# Minibinder substitutions against a Paraburkholderia Fis family transcriptional regulator

Target sequence: MGRPKFRKTGCKHVTRNKLLPLAASMVRATSLQNHLALEALRSRYGASLHVTLLFRTVYLTYLLRDTIDQGCDLDVFQDAESALYQCSLRADEDGSWQLAEADIDALKIVLTVHDWQLQLAPAHVYESACAHLLEYLINGEKTVIPASSGDAMVWKV

Starting minibinder: MSEKEKGLEEFKRRFKELPKEDKEIIRKVLKKLKEMGEGELENALELFLFTYLFFFPGGELPSSLSEEGKKEIVKEMKESIEEMEKIVEED

The two are predicted to dock like this:
Amino acid sequence: MGRPKFRKTGCKHVTRNKLLPLAASMVRATSLQNHLALEALRSRYGASLHVTLLFRTVYLTYLLRDTIDQGCDLDVFQDAESALYQCSLRADEDGSWQLAEADIDALKIVLTVHDWQLQLAPAHVYESACAHLLEYLINGEKTVIPASSGDAMVWKV
Amino acid sequence: MSEKEKGLEEFKRRFKELPKEDKEIIRKVLKKLKEMGEGELENALELFLFTYLFFFPGGELPSSLSEEGKKEIVKEMKESIEEMEKIVEED
Repeated sequence: MGRPKFRKTGCKHVTRNKLLPLAASMVRATSLQNHLALEALRSRYGASLHVTLLFRTVYLTYLLRDTIDQGCDLDVFQDAESALYQCSLRADEDGSWQLAEADIDALKIVLTVHDWQLQLAPAHVYESACAHLLEYLINGEKTVIPASSGDAMVWKV
Repeated sequence: MSEKEKGLEEFKRRFKELPKEDKEIIRKVLKKLKEMGEGELENALELFLFTYLFFFPGGELPSSLSEEGKKEIVKEMKESIEEMEKIVEED
């Protein structure tokens, strides 16, 4: 009764800063970075950094999957992860960082979902997902996305 | 203010607003990264890049990862990690 209640969270001790959106400049920069990385991987100008950046985005989008109603199915995340992994394997063989044309649609879907998450998620929720992704990596986790067959994909950059 | 100084101020602001549990995650990450040797860090490049992108989202990244480029990124990030660790340990 004597404490403020956030309508979305209902937390007893939520500070007023926990409802703030991400800064508009950060949202624009992150979205642009993600879409430019995808376009670079559609051309001969792709590089390993673009794959690494998109792995971050795919994994963050999965971790944030419950923050908005407009999501995508697990197999879209699995397809996007596989696309990036296969791109890395091919680049190890021939030096060319290019996505197969069949692999583009899954990544477009994920980037579209992530754009909604950037606009709609509270800043602290997004930043917590980033912290958890970093924790997964330092603990030696191979992926955040459940495998459909039980096989683990090796994290690769 | 330089881009590095702007990034560290933004990191400080964002870190202060994290929940306690997430602050502890960031402290663990930075401590682990600080303790890693340069060769070990080159082999964990995605962890470096994700840590960098967490602190400088939308920041400018190098266009390629040549062997010399990797070494230079690792050196620069290690210096930044030490500065970030000071920030998180003071909080």

All structures and binding outcomes here were computed, and no measured affinities back them.

## E46P

Binder Glu46, in helix 4, lay against target Val157. The short version for E46P: likely much better binding. Pro46 instead met target Thr52, Leu137 and Trp155, while binder Leu49 reached the target's own Leu49. A compact, nonpolar ring probably suited this largely hydrophobic patch better than a carboxylate, which is costly to strip of water. This mutant became the parent sequence.

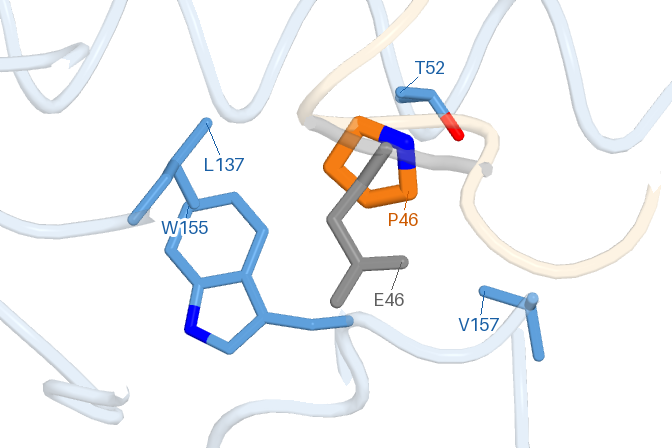
E46P beside target Thr52, Leu137, Trp155 and Val157, with the old side chain gray, the new one orange and target residues blue. Only one of the repeated predictions is pictured each time, with dashes for its possible hydrogen bonds; some don't hold up in repeat predictions, and the text doesn't count them.

## F50Y/L53I/P57E

In helix 4, binder Phe50 touched target Thr52, Arg56, Leu133, Leu137 and Trp155, and binder Leu53 touched Arg56. Loop residue Pro57 rested on target Met26. The F50Y/L53I/P57E variant probably bound far less strongly, and was dropped. No reliable complex was predicted. An added hydroxyl, a β-branch or a new charge could each have disturbed the packing, but their effects could not be separated.

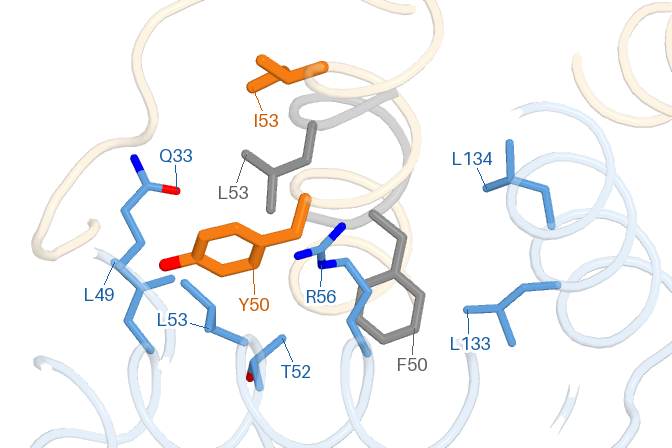
F50Y and L53I with nearby target residues, including Thr52, Arg56 and Leu133.

## R14T/D22S/P46D

Binder Arg14, in helix 1, formed a salt bridge with target Glu127. Asp22, in helix 2, hydrogen-bonded to target Ser128 and His132, and Pro46 sat against target Thr52, Leu137 and Trp155. Once R14T/D22S/P46D was in the sequence, predicted affinity was much lower, so the parent stayed.

Thr14 only grazed Glu127, and Ser22 kept just the Ser128 bond. Asp46 hydrogen-bonded to Thr52 but left Leu137 and Trp155. Both the lost charge pair and the lost nonpolar contact may have contributed.

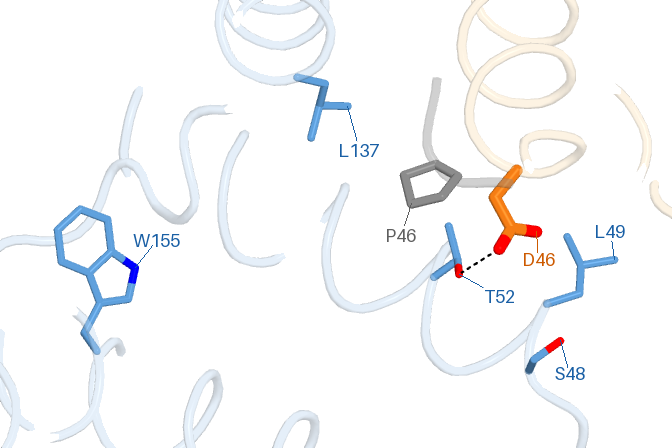
P46D with target Ser48, Leu49, Thr52, Leu137 and Trp155.

## I26V/K28P/L45A

In binder helix 2, Ile26 contacted target Ala131 and Lys28 brushed Ile138. Leu45, in helix 4, lay against target Thr52 and Val157. With I26V/K28P/L45A, the modelled complex was far less stable, and the mutant was set aside.

The binder shifted, Val26 and Ala45 made only faint contact, and Pro28 made none that lasted. Trimming two hydrophobic side chains may have loosened the fit, and proline within a helix may have distorted it by removing a backbone hydrogen bond.

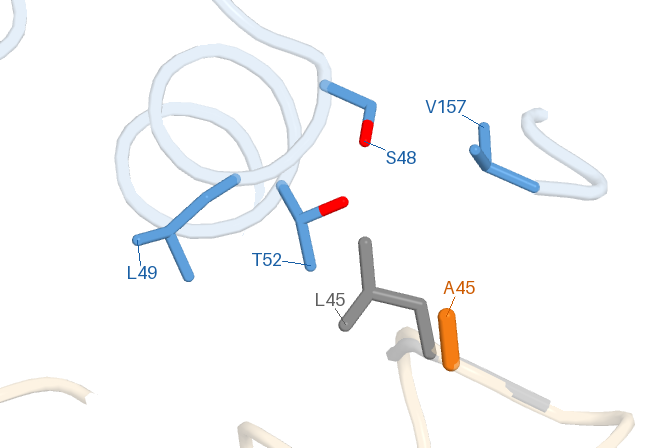
L45A with target Ser48, Leu49, Thr52 and Val157.

## L18N/D22E/K32A

Binder loop residue Leu18 lightly touched target Glu127. In helix 2, Asp22 bonded to target Ser128 and His132, and Lys32 leaned on target Ile138. The short version for L18N/D22E/K32A: likely much worse binding. The parent was kept.

Asn18 skimmed target Asn17, His124 and Glu127, Glu22 hydrogen-bonded to His124 instead, and Ala32 still reached Ile138. The binder moved, breaking the contacts of its Ile26 with Ala131 and its Val29 with Ile138. Helix 2 may have sat less well, though no single substitution could be blamed.

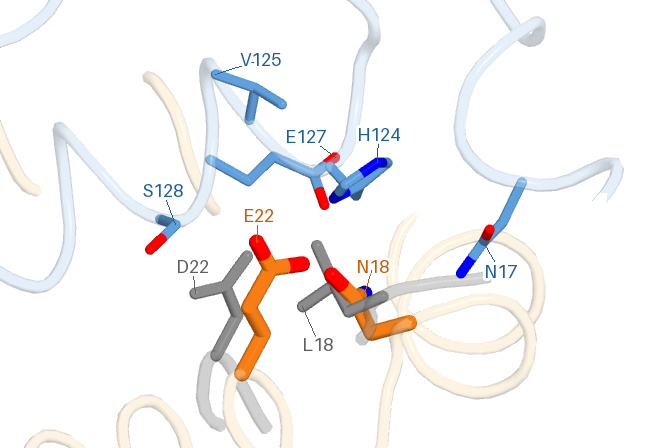
D22E and L18N near target Asn17, His124, Glu127 and Ser128, with the old binder laid onto the new pose.

## P19L

Binder Pro19, in the loop before helix 2, had no persistent contact with the target. The P19L variant probably bound much more weakly and was discarded. Its placement on the target was uncertain. Contacts did not explain this, but proline's restricted backbone may have helped set the turn into helix 2.

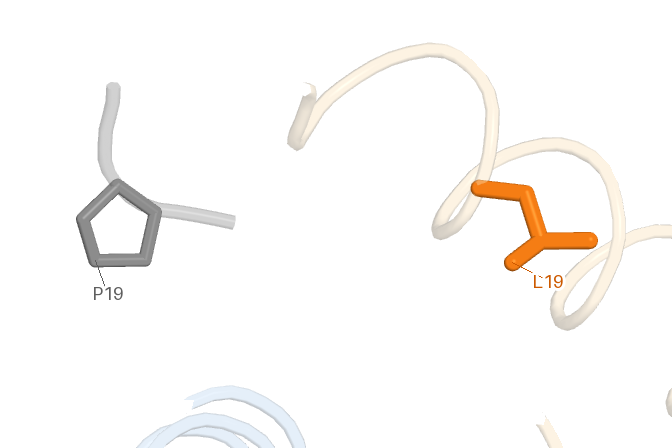
P19L laid onto the earlier design's pose, with no target residue close enough to draw.

## I25N

Binder Ile25, in helix 2, rested against target Ala131 and Glu135. With I25N in place, affinity was predicted to fall sharply, and the parent was retained. The model found no dependable binding arrangement. Asparagine is short, polar and a poor helix former, so it may have weakened both local packing and the helix.

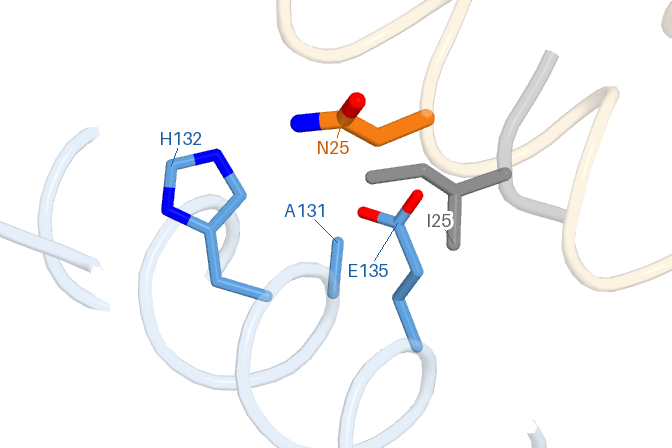
I25N with target Ala131, His132 and Glu135.

## F54K

Binder Phe54, in helix 4, covered target Cys130, Ala131 and Leu134. Given F54K, the complex was expected to be far less stable, so the substitution was not kept. No convincing docked structure emerged. Lysine presumably could not replace the broad aromatic face, and it brought a charge to a nonpolar patch.

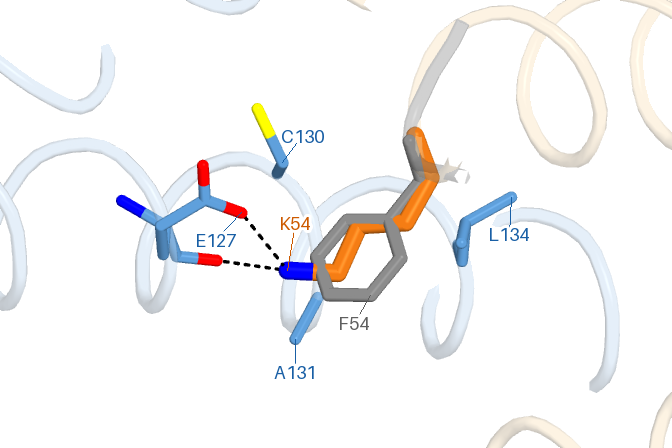
F54K with target Glu127, Cys130, Ala131 and Leu134.

## L65I

Binder Leu65, in the loop after helix 4, touched target Ser48 and Leu49. The short version for L65I: likely worse binding. The parent stayed. Ile65 held on to target Leu49 but lost Ser48. Since the two side chains are isomers, shape was the probable cause, with isoleucine branching closer to the backbone.

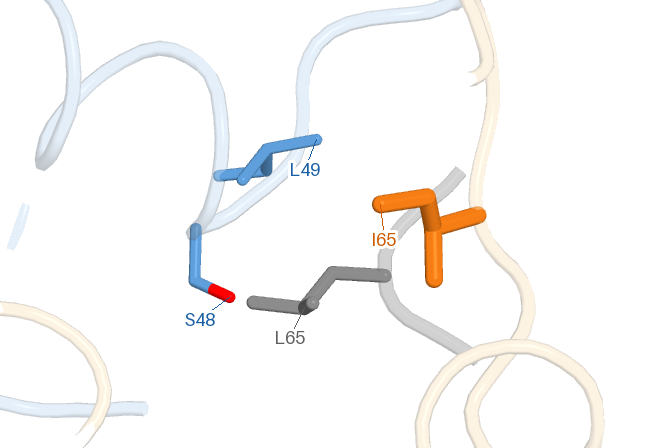
L65I with target Ser48 and Leu49.

## I25Y

This mutant again replaced binder Ile25, the helix 2 residue against target Ala131 and Glu135. The I25Y variant probably bound far less strongly and was not carried forward. The binder could not be placed with confidence. A bulky, rigid ring may not have fitted where the two helices approached each other.

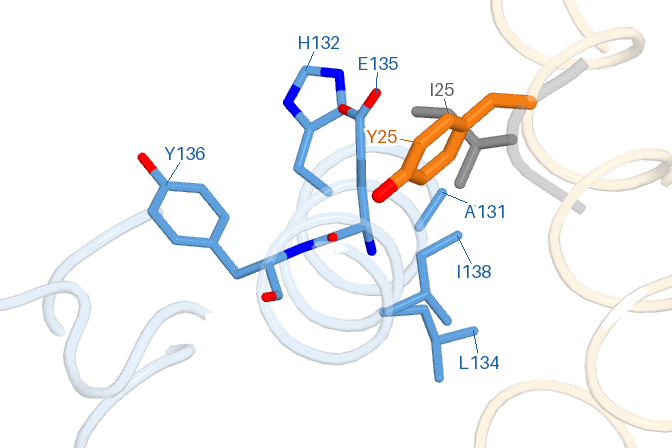
I25Y laid onto the earlier design's pose, near target Ala131, His132, Leu134, Glu135 and Ile138.

## K28R

Binder Lys28, in helix 2, made only glancing contact with target Ile138. Once K28R was introduced, computed affinity was much lower, leaving the parent unchanged. Yet Arg28 formed a salt bridge with target Glu135, and binder Ile25 and Val29 gained contacts, while Asp22 left target Ala131. These changes did not explain so large a drop, and a new salt bridge was evidently no guarantee of improvement.

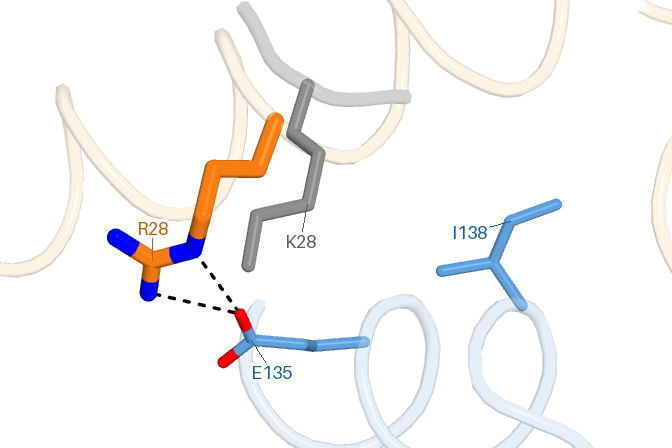
K28R with target Glu135 and Ile138.

## I25V/P46E/F54Y

Binder Ile25 touched target Ala131 and Glu135, Pro46 met Thr52, Leu137 and Trp155, and Phe54 covered Cys130, Ala131 and Leu134. With I25V/P46E/F54Y, the predicted complex was much less stable, and the mutant was dropped.

Val25 kept both partners, but Glu46 retained only Thr52 and Tyr54 lost Ala131. Restoring glutamate undid the earlier E46P gain and probably accounted for part of the decline. The other two substitutions were not tested alone.

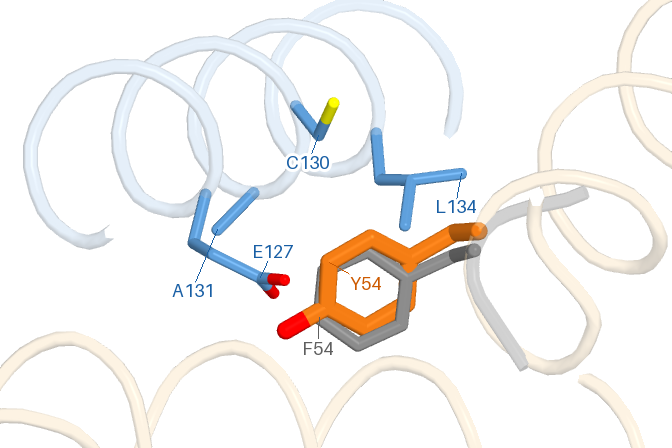
F54Y with target Glu127, Cys130, Ala131 and Leu134.

## M84F

Binder Met84, in helix 5, made no lasting contact with the target. The short version for M84F: likely better binding. The mutant became the parent sequence.

Phe84 also stayed off the target, but binder Ile25 gained contact with target His132, and binder Leu45 with target Ser48. The effect was presumably indirect, perhaps from firmer packing within the binder that adjusted its interface helices.

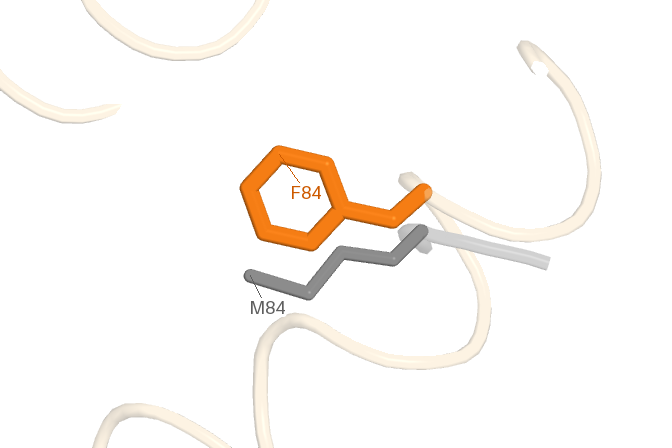
M84F, with no target residue close enough to draw.

## V29W

Binder Val29, in helix 2, nestled against target Leu134 and Ile138. The V29W variant probably bound much less strongly, so the parent was kept. Trp29 touched the same residues, while binder Ile25 lost target His132. The large indole found no new partners and may have crowded a site that valine already filled.

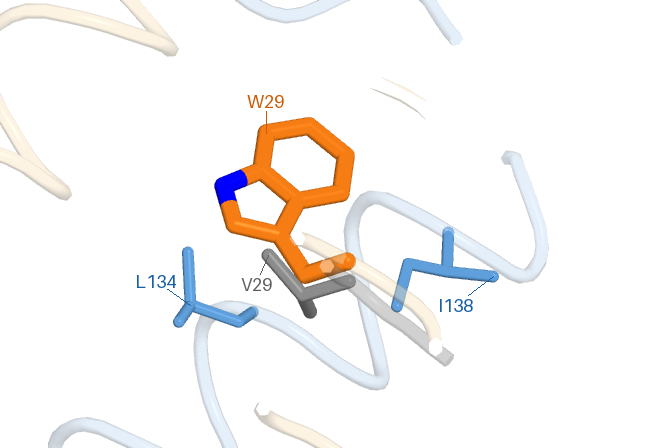
V29W with target Leu134 and Ile138.

## L18Y/I25K/L49M

Binder Leu18 now lay against target Glu127, and Ile25 against Ala131, His132 and Glu135. Binder Leu49, in helix 4, contacted target Leu49, Thr52 and Leu53. Once L18Y/I25K/L49M was in the sequence, predicted affinity was higher, and this mutant became the parent.

Tyr18 rested on target His124 and Glu127 and hydrogen-bonded to the latter. Met49 kept the same partners, while Lys25 only skimmed target Ser128, Ala131 and His132. The binder shifted, bringing its Pro19 and Asp22 to His124 and drawing its Ile26 off Ala131.

Tyrosine's ring and hydroxyl plausibly helped, although no substitution was isolated. Position 25 did not strictly need a hydrophobic residue, perhaps because flexible, helix-friendly lysine could bend away from the target.

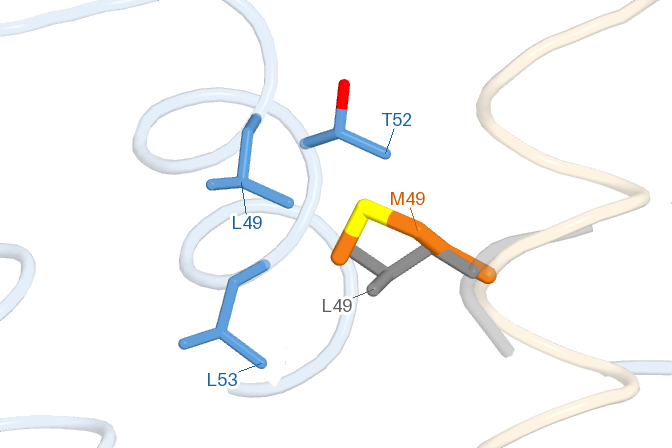
Binder substitution L49M with target Leu49, Thr52 and Leu53.

## R14V

Binder Arg14, in helix 1, still formed its salt bridge with target Glu127. With R14V, the complex was predicted to be far less stable, and the substitution was not adopted.

Val14 merely brushed target Leu20, and binder Tyr18 also lost its hydrogen bond to Glu127. New contacts elsewhere, including a bond from binder Lys25 to target Ser128, did not compensate. Together with the earlier Thr14 mutant, this suggested that Glu127 favored a long, positively charged partner.

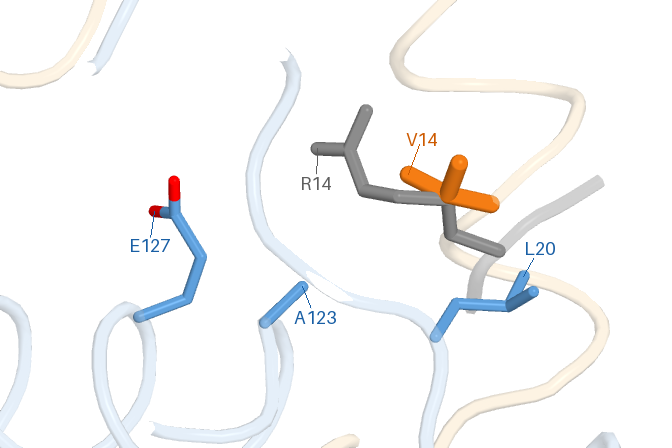
R14V with target Leu20, Ala123 and Glu127.

## What the target wants from a binder

The best design carried L18Y/I25K/E46P/L49M/M84F. It had a confidently modelled interface and was predicted to bind far better than the starting minibinder.

Final sequence: MSEKEKGLEEFKRRFKEYPKEDKEKIRKVLKKLKEMGEGELENALPLFMFTYLFFFPGGELPSSLSEEGKKEIVKEMKESIEEFEKIVEED

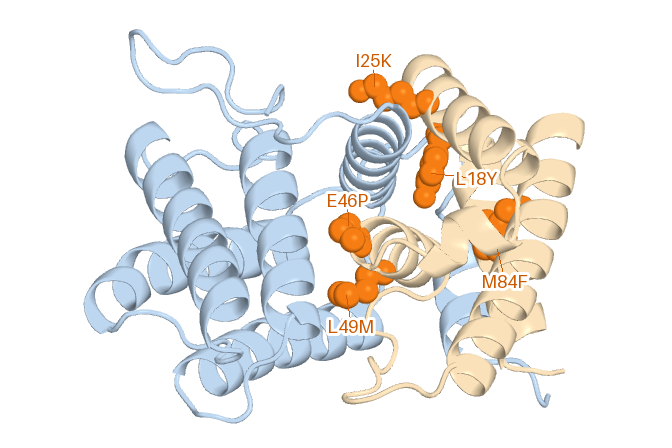
The whole final complex, with the target pale blue, the binder pale orange and side chains that differ from the start as orange spheres.

The predictions favored a closely fitted, nonpolar center. In binder helix 4, that meant compact Pro46 against target Thr52 and Leu137, aromatic Phe50 against Arg56, Leu133 and Leu137, and Phe54 over Cys130, Ala131 and Leu134. Binder position 49 accommodated leucine or methionine beside target Leu49 and Leu53. In helix 2, small Val29 suited the surface around target Leu134.

Around this center, the favored design used polar partners. Binder Arg14 and Tyr18 engaged target Glu127, Asp22 hydrogen-bonded to His124 and Ser128, and Lys28 and Lys32 paired with Glu135. Of these, Arg14 had the most direct support. The predictions also favored keeping binder Pro19 and Leu65 in the loops, and Phe84 away from the interface.

They argued against acidic residues at binder position 46, lysine at 54, tryptophan at 29, asparagine or tyrosine at 25, and short, uncharged side chains at 14. Even conservative swaps such as K28R and L65I lowered predicted binding, so shape appeared to matter alongside chemical class.